# Shaping a nanobody against a Sarcina DUF4176 protein

The site on this DUF4176 domain-containing protein, from an unclassified Sarcina, posed a problem of mixed chemistry. Hydrophobic strand residues lay beside a lysine, two aspartates and a histidine, so a binder had to cover nonpolar surface without leaving buried polar groups unpaired.

Target sequence: MNIEGLLPIGSVVRIEKAPQQQLQIVGQGQANPVTKRVTDYSAVLFPQGYFDGDHMVLLDNEDIVQIDAYGYMDDESLEYTQHIENILAMLRDGRMTLDDLGQ

Starting nanobody: QVQLVESGGGLVQAGDSLRLACAASGISIDLYPMGWFRQAPGKEREYIARITPATGRAYYADSVKGRYTISRDNAKNTAYLQMNSLKPEDTANYYCAAKRPPSRSDSPSTYAYWGQGTQVTVSS

Structure prediction before any mutation:
Amino acid sequence: MNIEGLLPIGSVVRIEKAPQQQLQIVGQGQANPVTKRVTDYSAVLFPQGYFDGDHMVLLDNEDIVQIDAYGYMDDESLEYTQHIENILAMLRDGRMTLDDLGQ
Amino acid sequence: QVQLVESGGGLVQAGDSLRLACAASGISIDLYPMGWFRQAPGKEREYIARITPATGRAYYADSVKGRYTISRDNAKNTAYLQMNSLKPEDTANYYCAAKRPPSRSDSPSTYAYWGQGTQVTVSS
């Protein structure tokens, strides 16, 4: 599925590897400690929701095959999303490192 | 239809290493914690290790800590258990499992899907 930019937090999606399991986006821009790269989203299983960090998943736009619902959007959330999109672009282009963010 | 298939078991001598693999189909290991268990004859199934989906954080039972390493390859949809410095007391049938409902427990009852097992025999 060709998705440009980041989906809103709260969006409910399905991925190619598990099309029967709904995932709910709970974060935008997440470092993957195994691969050392950032991913587009952190998510939880829907409808189960957040349990703890050991039950969260990471996913990218290219993993998504279906959007069942978009999360709530307003001017403030769109500004935040654009900020994260800019950071992800700079990290992926090598114009910024995770050290630059103080992480 | 979910299927977990373990491989890599066999007969080895004390001090040897062995690597088990758990190939998954019908389920994505990207989404669920994966675990390894073992069962010796006449004993209950024992938790060995678990690996988390998002961070790849690994947890180990005290009996194997420092000797075993759990890992996964999401592209191959496969989990692994590297077993080093094997001892005769490690002799068991080894099972791969997937935890679908969330739970902090390592009890076998909290794992929804199981493989059929692969036998590891360690001779002295």

All structures and binding effects here came from computation, not measurement. Numbering is sequential along each chain and follows no antibody scheme. Every change was made in the binder, and the starting nanobody served as the first lead.

## Round 1

The changes were Y to H at position 32 (CDR1), A to N at 54 (CDR2) and S to I at 103 (CDR3). Y32 had hydrogen-bonded to target Q21 and touched L45. A54 had paired backbones with target M56 while touching V57 and L58, and S103 had made a backbone hydrogen bond with target H55.

The model said these changes greatly weakened the interface. No reliable pose emerged, possibly because all three loops were disturbed at once.

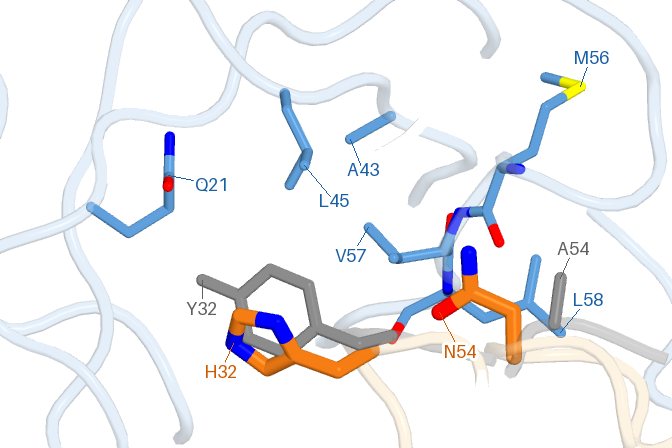
A to N at 54 and Y to H at 32 are overlaid on the earlier pose near target Q21 and M56, with old side chains gray, new ones orange and target residues blue. Throughout, dashed lines are the polar contacts of just the one model drawn; only those that persist from model to model count as bonds in the text.

## Round 2

This round tried L to R at position 31 (CDR1) and T to R at 52 (CDR2). L31 had rested against target Q21, L23 and V57, and T52 against target D54.

The predicted outcome for target engagement was a large loss. The binder could not be placed confidently, and putting a charge among nonpolar residues may have contributed.

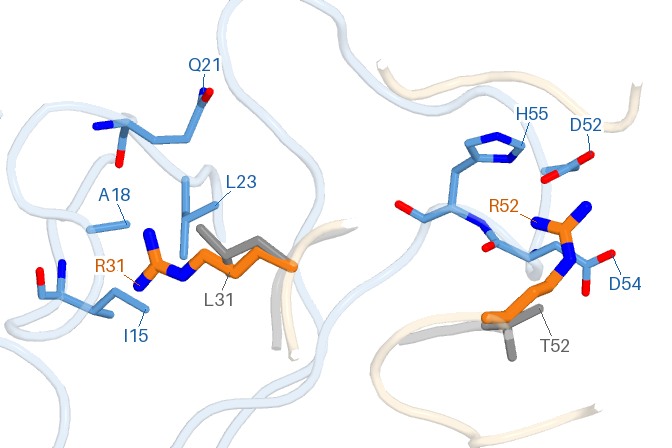
L to R at 31 and T to R at 52 are overlaid on the earlier pose near target L23 and D54.

## Round 3

In CDR1, D to L at position 30 accompanied P to I at 33. D30 had formed a salt bridge with target K17, and binder P33 had touched target H55.

With both applied, binding was expected to fall sharply. The pose was uncertain, although leucine could not have kept the salt bridge.

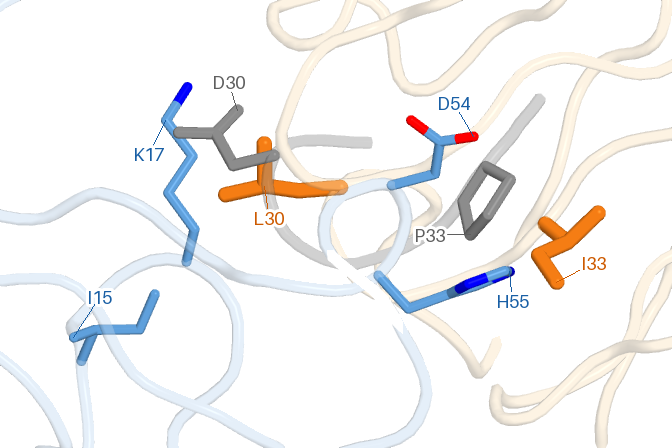
D to L at 30 and P to I at 33 appear with target K17 and H55.

## Round 4

Y to T at position 32 and A to W at 54 replaced the ring beside target Q21 and L45 and the methyl beside target M56, V57 and L58.

Binding was modelled for the pair, which hurt it badly. No dependable pose resulted; tryptophan may have been too bulky where the backbones met.

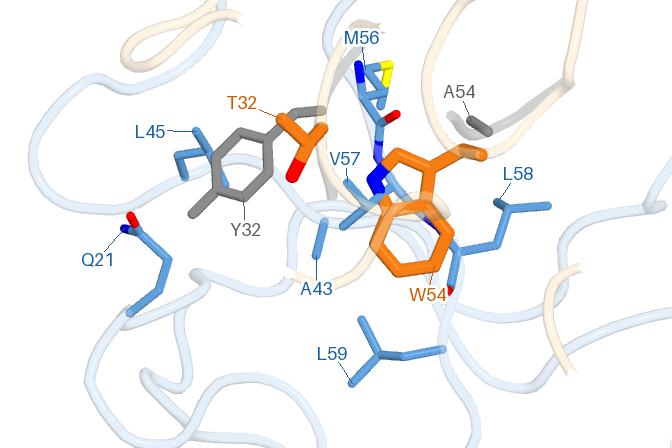
A to W at 54 and Y to T at 32 are overlaid on the earlier pose near target Q21, L45 and M56.

## Round 5

D to S at position 30 and S to T at 103 altered the partners of target K17 and H55, respectively.

The computed verdict was much worse binding. Losing the negative charge was a plausible cause, but there was no trustworthy pose to examine.

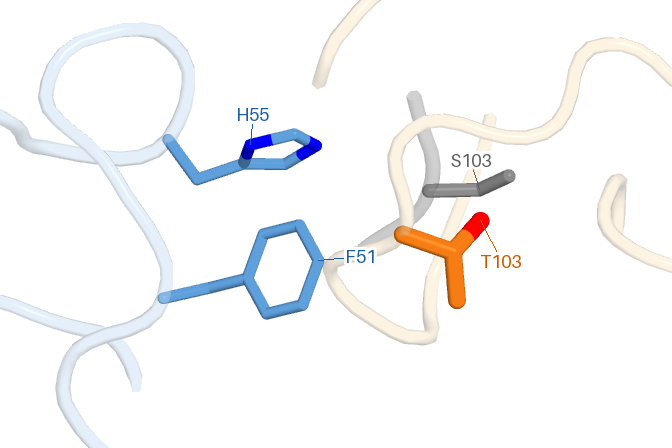
S to T at 103 appears with target F51 and H55.

## Round 6

D to Y at position 30 came with T to I at 55 (CDR2). D30 had paired with target K17, and T55 had leaned on target P33.

The model said the interface became far weaker. The contacts were unresolved, though the salt bridge was again necessarily absent.

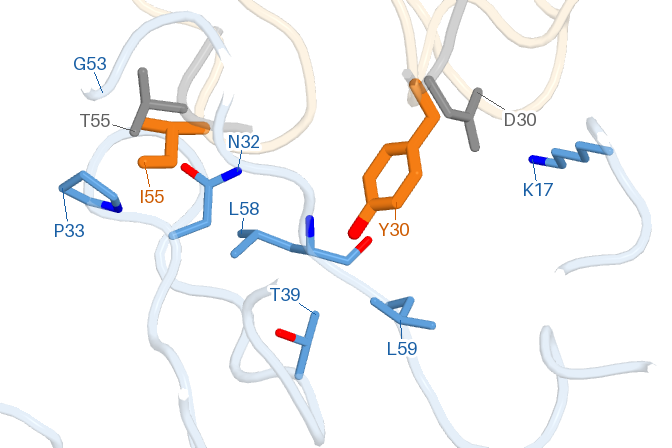
D to Y at 30 and T to I at 55 appear with target K17, P33 and L58.

## Round 7

This round combined D to Q at position 30, T to R at 52 and A to W at 54. The old residues had met target K17, D54 and the stretch from M56 to L58, respectively.

The predicted outcome was a heavy loss of engagement, without a credible pose. Either the lost charge pair or crowding in CDR2 could have been responsible.

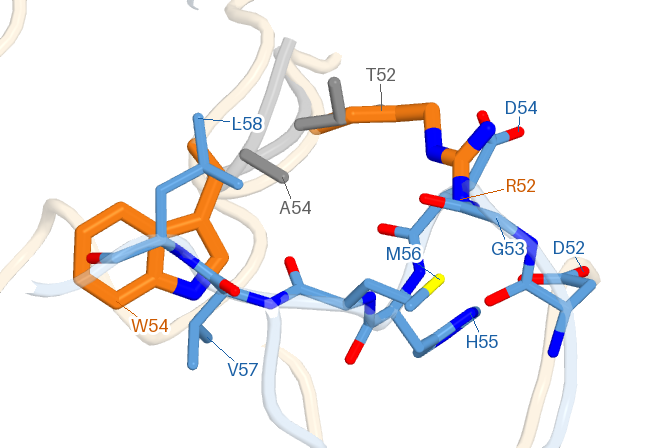
A to W at 54 and T to R at 52 are overlaid on the earlier pose near target D54 and M56.

## Round 8

Y to H at position 32 joined P to F at 53 (CDR2). Y32 had contacted target Q21 and L45, and P53 had touched target V57.

With these applied, expected binding was greatly reduced. No pose was convincing; removing proline may have loosened CDR2.

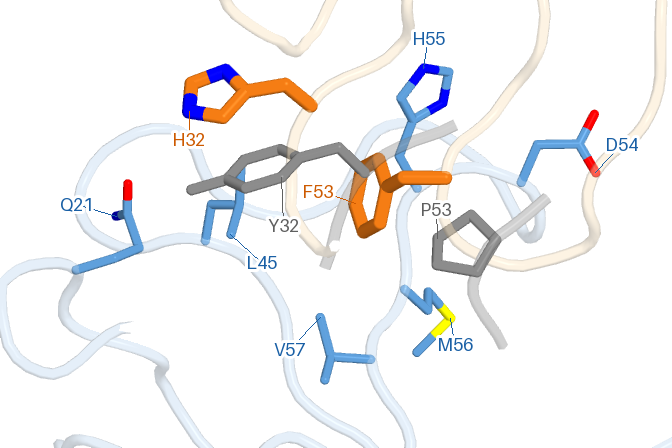
P to F at 53 and Y to H at 32 appear with target Q21, L45 and V57.

## Round 9

The changes were Y to F at position 59 (CDR2) and P to Q at 101 (CDR3). Y59 had touched and hydrogen-bonded to target D54, while P101 had no lasting contact.

Binding was modelled for the pair, which helped, and this variant became the current lead. F59 held no stable contact and Q101 only grazed target Q48, but the pose shifted. Binder A54 gained a backbone hydrogen bond with target D54, P53 moved from target V57 to H55, and L31 left target Q21 and L23. The changed residues' own contacts did not explain the gain, which may have come from this repositioning.

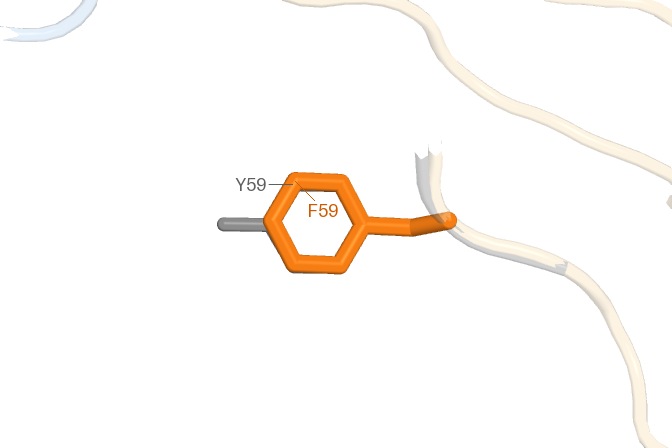
Y to F at 59 is shown with the old binder overlaid on the new pose and no target residue close enough to draw.

## Round 10

P to I at position 33 was paired with S to D at 107 (CDR3). Binder P33 had rested on target H55, and S107 had no consistent partner.

The computed verdict was far poorer binding than the current lead's. Without a reliable pose, the cause remained unclear.

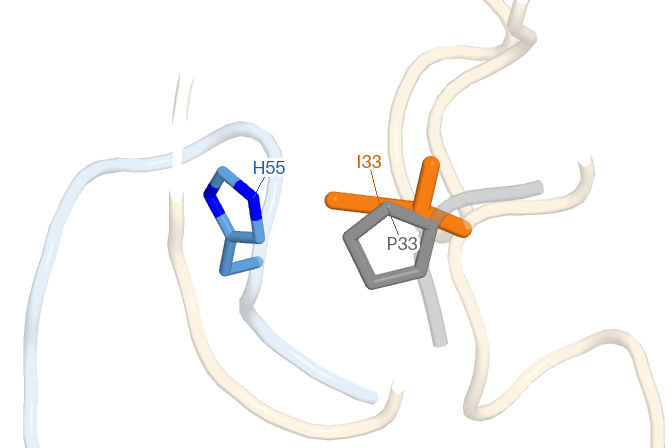
P to I at 33 appears with target H55.

## Round 11

This round tried Y to R at position 32 and T to F at 55. In the current lead, Y32 had hydrogen-bonded to target Q21 and touched L45, while T55 had hydrogen-bonded to target D54.

The model said the pair weakened the interface, so it was dropped. R32 kept the hydrogen bond but lost the ring's packing, and F55 exchanged target D54 for target N32, P33 and L58. Binder R100 also lost a backbone hydrogen bond with target Q48. The new contacts apparently did not repay those losses.

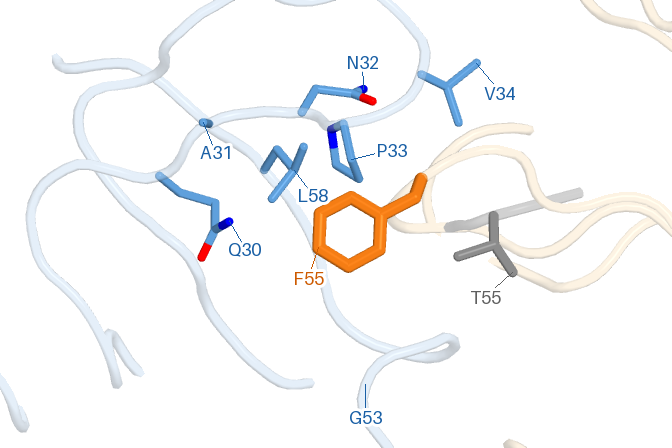
T to F at 55 appears with target N32, P33 and L58.

## Round 12

L to I at position 31 accompanied T to F at 55. L31 had touched only target V57, and T55 had engaged target D54.

The predicted outcome for engagement was an improvement, and both changes entered the current lead. I31 reached target I15, Q21, L23, L45 and V57, while F55 lay against target Q30, N32, P33 and L58. Binder A54 regained its backbone bond with target M56. Better nonpolar coverage probably helped. Since round 11 also carried F55, the difference between them lay in gaining I31, keeping Y32, or both.

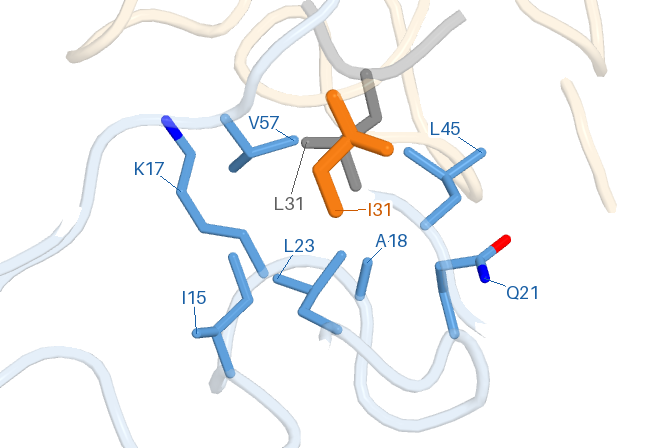
L to I at 31 appears with target I15, L23, L45 and V57.

## Round 13

The changes were D to Y at position 30, I to F at 31 and P to A at 53. D30 had paired with target K17, I31 had covered the patch around target L23 and V57, and P53 had touched target H55.

With all three applied, binding was predicted to drop steeply. The pose was unresolved; adjacent aromatic rings may have crowded CDR1 as it lost its salt bridge.

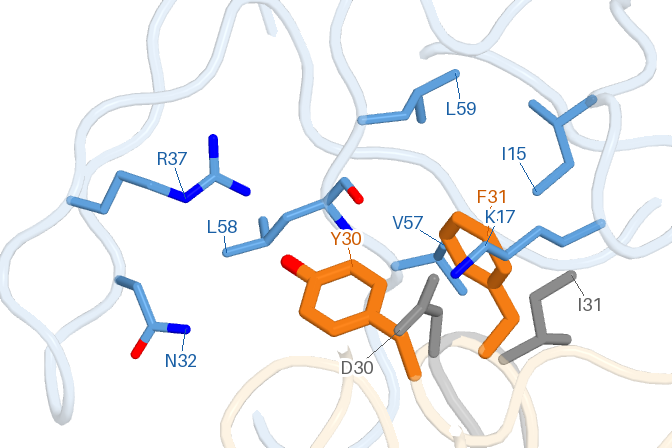
I to F at 31 and D to Y at 30 appear with target I15, K17 and V57.

## Round 14

D to S at position 30 came with Q to K at 101 and P to H at 102 (CDR3). D30 had paired with target K17, Q101 had by now hydrogen-bonded to target Q48, and P102 had touched target F51 and H55.

Binding was modelled for the set, which hurt it. H102 touched target Q48, F51 and H55, but S30 only brushed target I15 and V57, and K101 scarcely reached target H55. Binder I31 also lost packing. Giving up the salt bridge and hydrogen bond likely contributed.

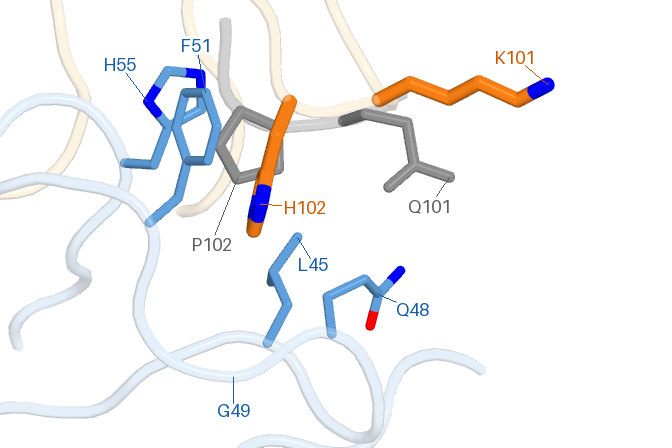
P to H at 102 and Q to K at 101 appear with target Q48, F51 and H55.

## Round 15

This round combined Y to R at position 32, P to I at 33 and F to Y at 59. Y32 had touched and hydrogen-bonded to target Q21, whereas binder P33 and F59 had only skimmed target H55 and D54, respectively.

The computed verdict was improved binding, and all three entered the current lead. R32 kept the bond to target Q21, I33 settled against target H55, and Y59 restored its hydrogen bond to target D54. These contacts perhaps outweighed I31's withdrawal from target I15, L23 and L45. Both R32 and I33 had appeared in losing variants, suggesting that the accompanying residues mattered.

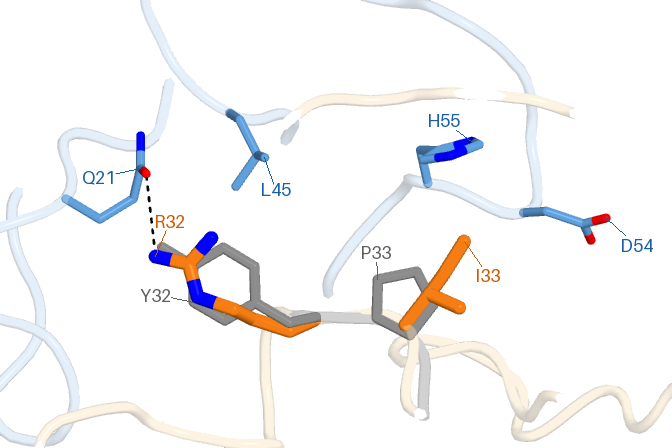
Y to R at 32 and P to I at 33 appear with target Q21 and H55.

## Round 16

The changes were I to V at position 31 and I to S at 33. I31 had touched target A18, Q21 and V57, and I33 had rested on target H55.

The model said the pair severely weakened the interface. V31 lost target Q21, S33 replaced packing with a hydrogen bond to target H55, and binder A54 lost target V57 and L58. The smaller side chains probably filled the site less well.

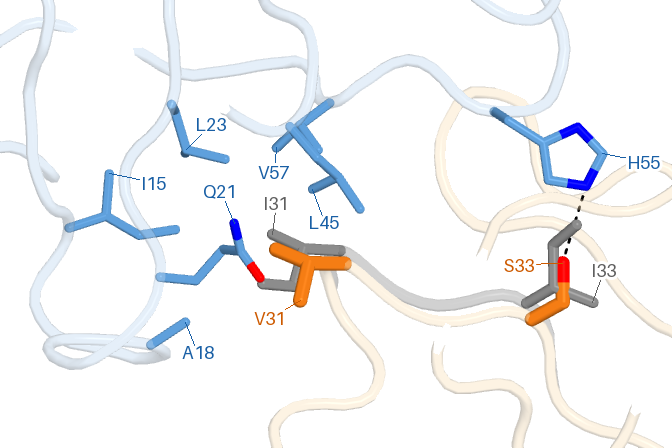
I to V at 31 and I to S at 33 appear with target Q21, H55 and V57.

## What the predictions favored

The round 15 design was the best overall. It was predicted to bind far better than the start, with moderate confidence in its interface. It carried I31, R32, I33, F55 and Q101, with position 59 back at Y.

Final sequence: QVQLVESGGGLVQAGDSLRLACAASGISIDIRIMGWFRQAPGKEREYIARITPAFGRAYYADSVKGRYTISRDNAKNTAYLQMNSLKPEDTANYYCAAKRQPSRSDSPSTYAYWGQGTQVTVSS

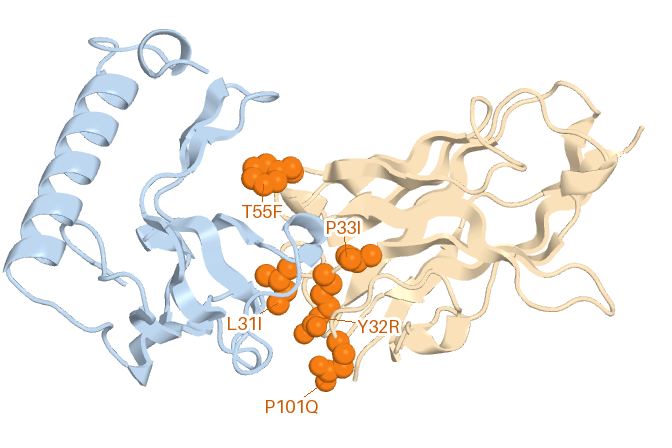
The final complex shows the target in pale blue, the binder in pale orange and side chains that differ from the start as orange spheres.

The predictions favored hydrophobic binder side chains of suitable size: I31 near target V57, I33 on target H55 and F55 by target L58. Small A54 lay where the binder's backbone paired with target M56, while P53 and P102 covered target V57 and F51. Polar partners surrounded these contacts: acidic D30 for target K17, a hydrogen-bond donor at 32 for target Q21, Q101 for target Q48, R57 and Y59 for target D54, S103 for target H55, and R104 for target D52.

The predictions disfavored every variant that replaced binder D30, P53 or S103, enlarged A54, put R at 52, or put R or F at 31. Shrinking 31 and 33 together also fared badly. Because changes always came in groups, these preferences applied most securely to the combinations tried.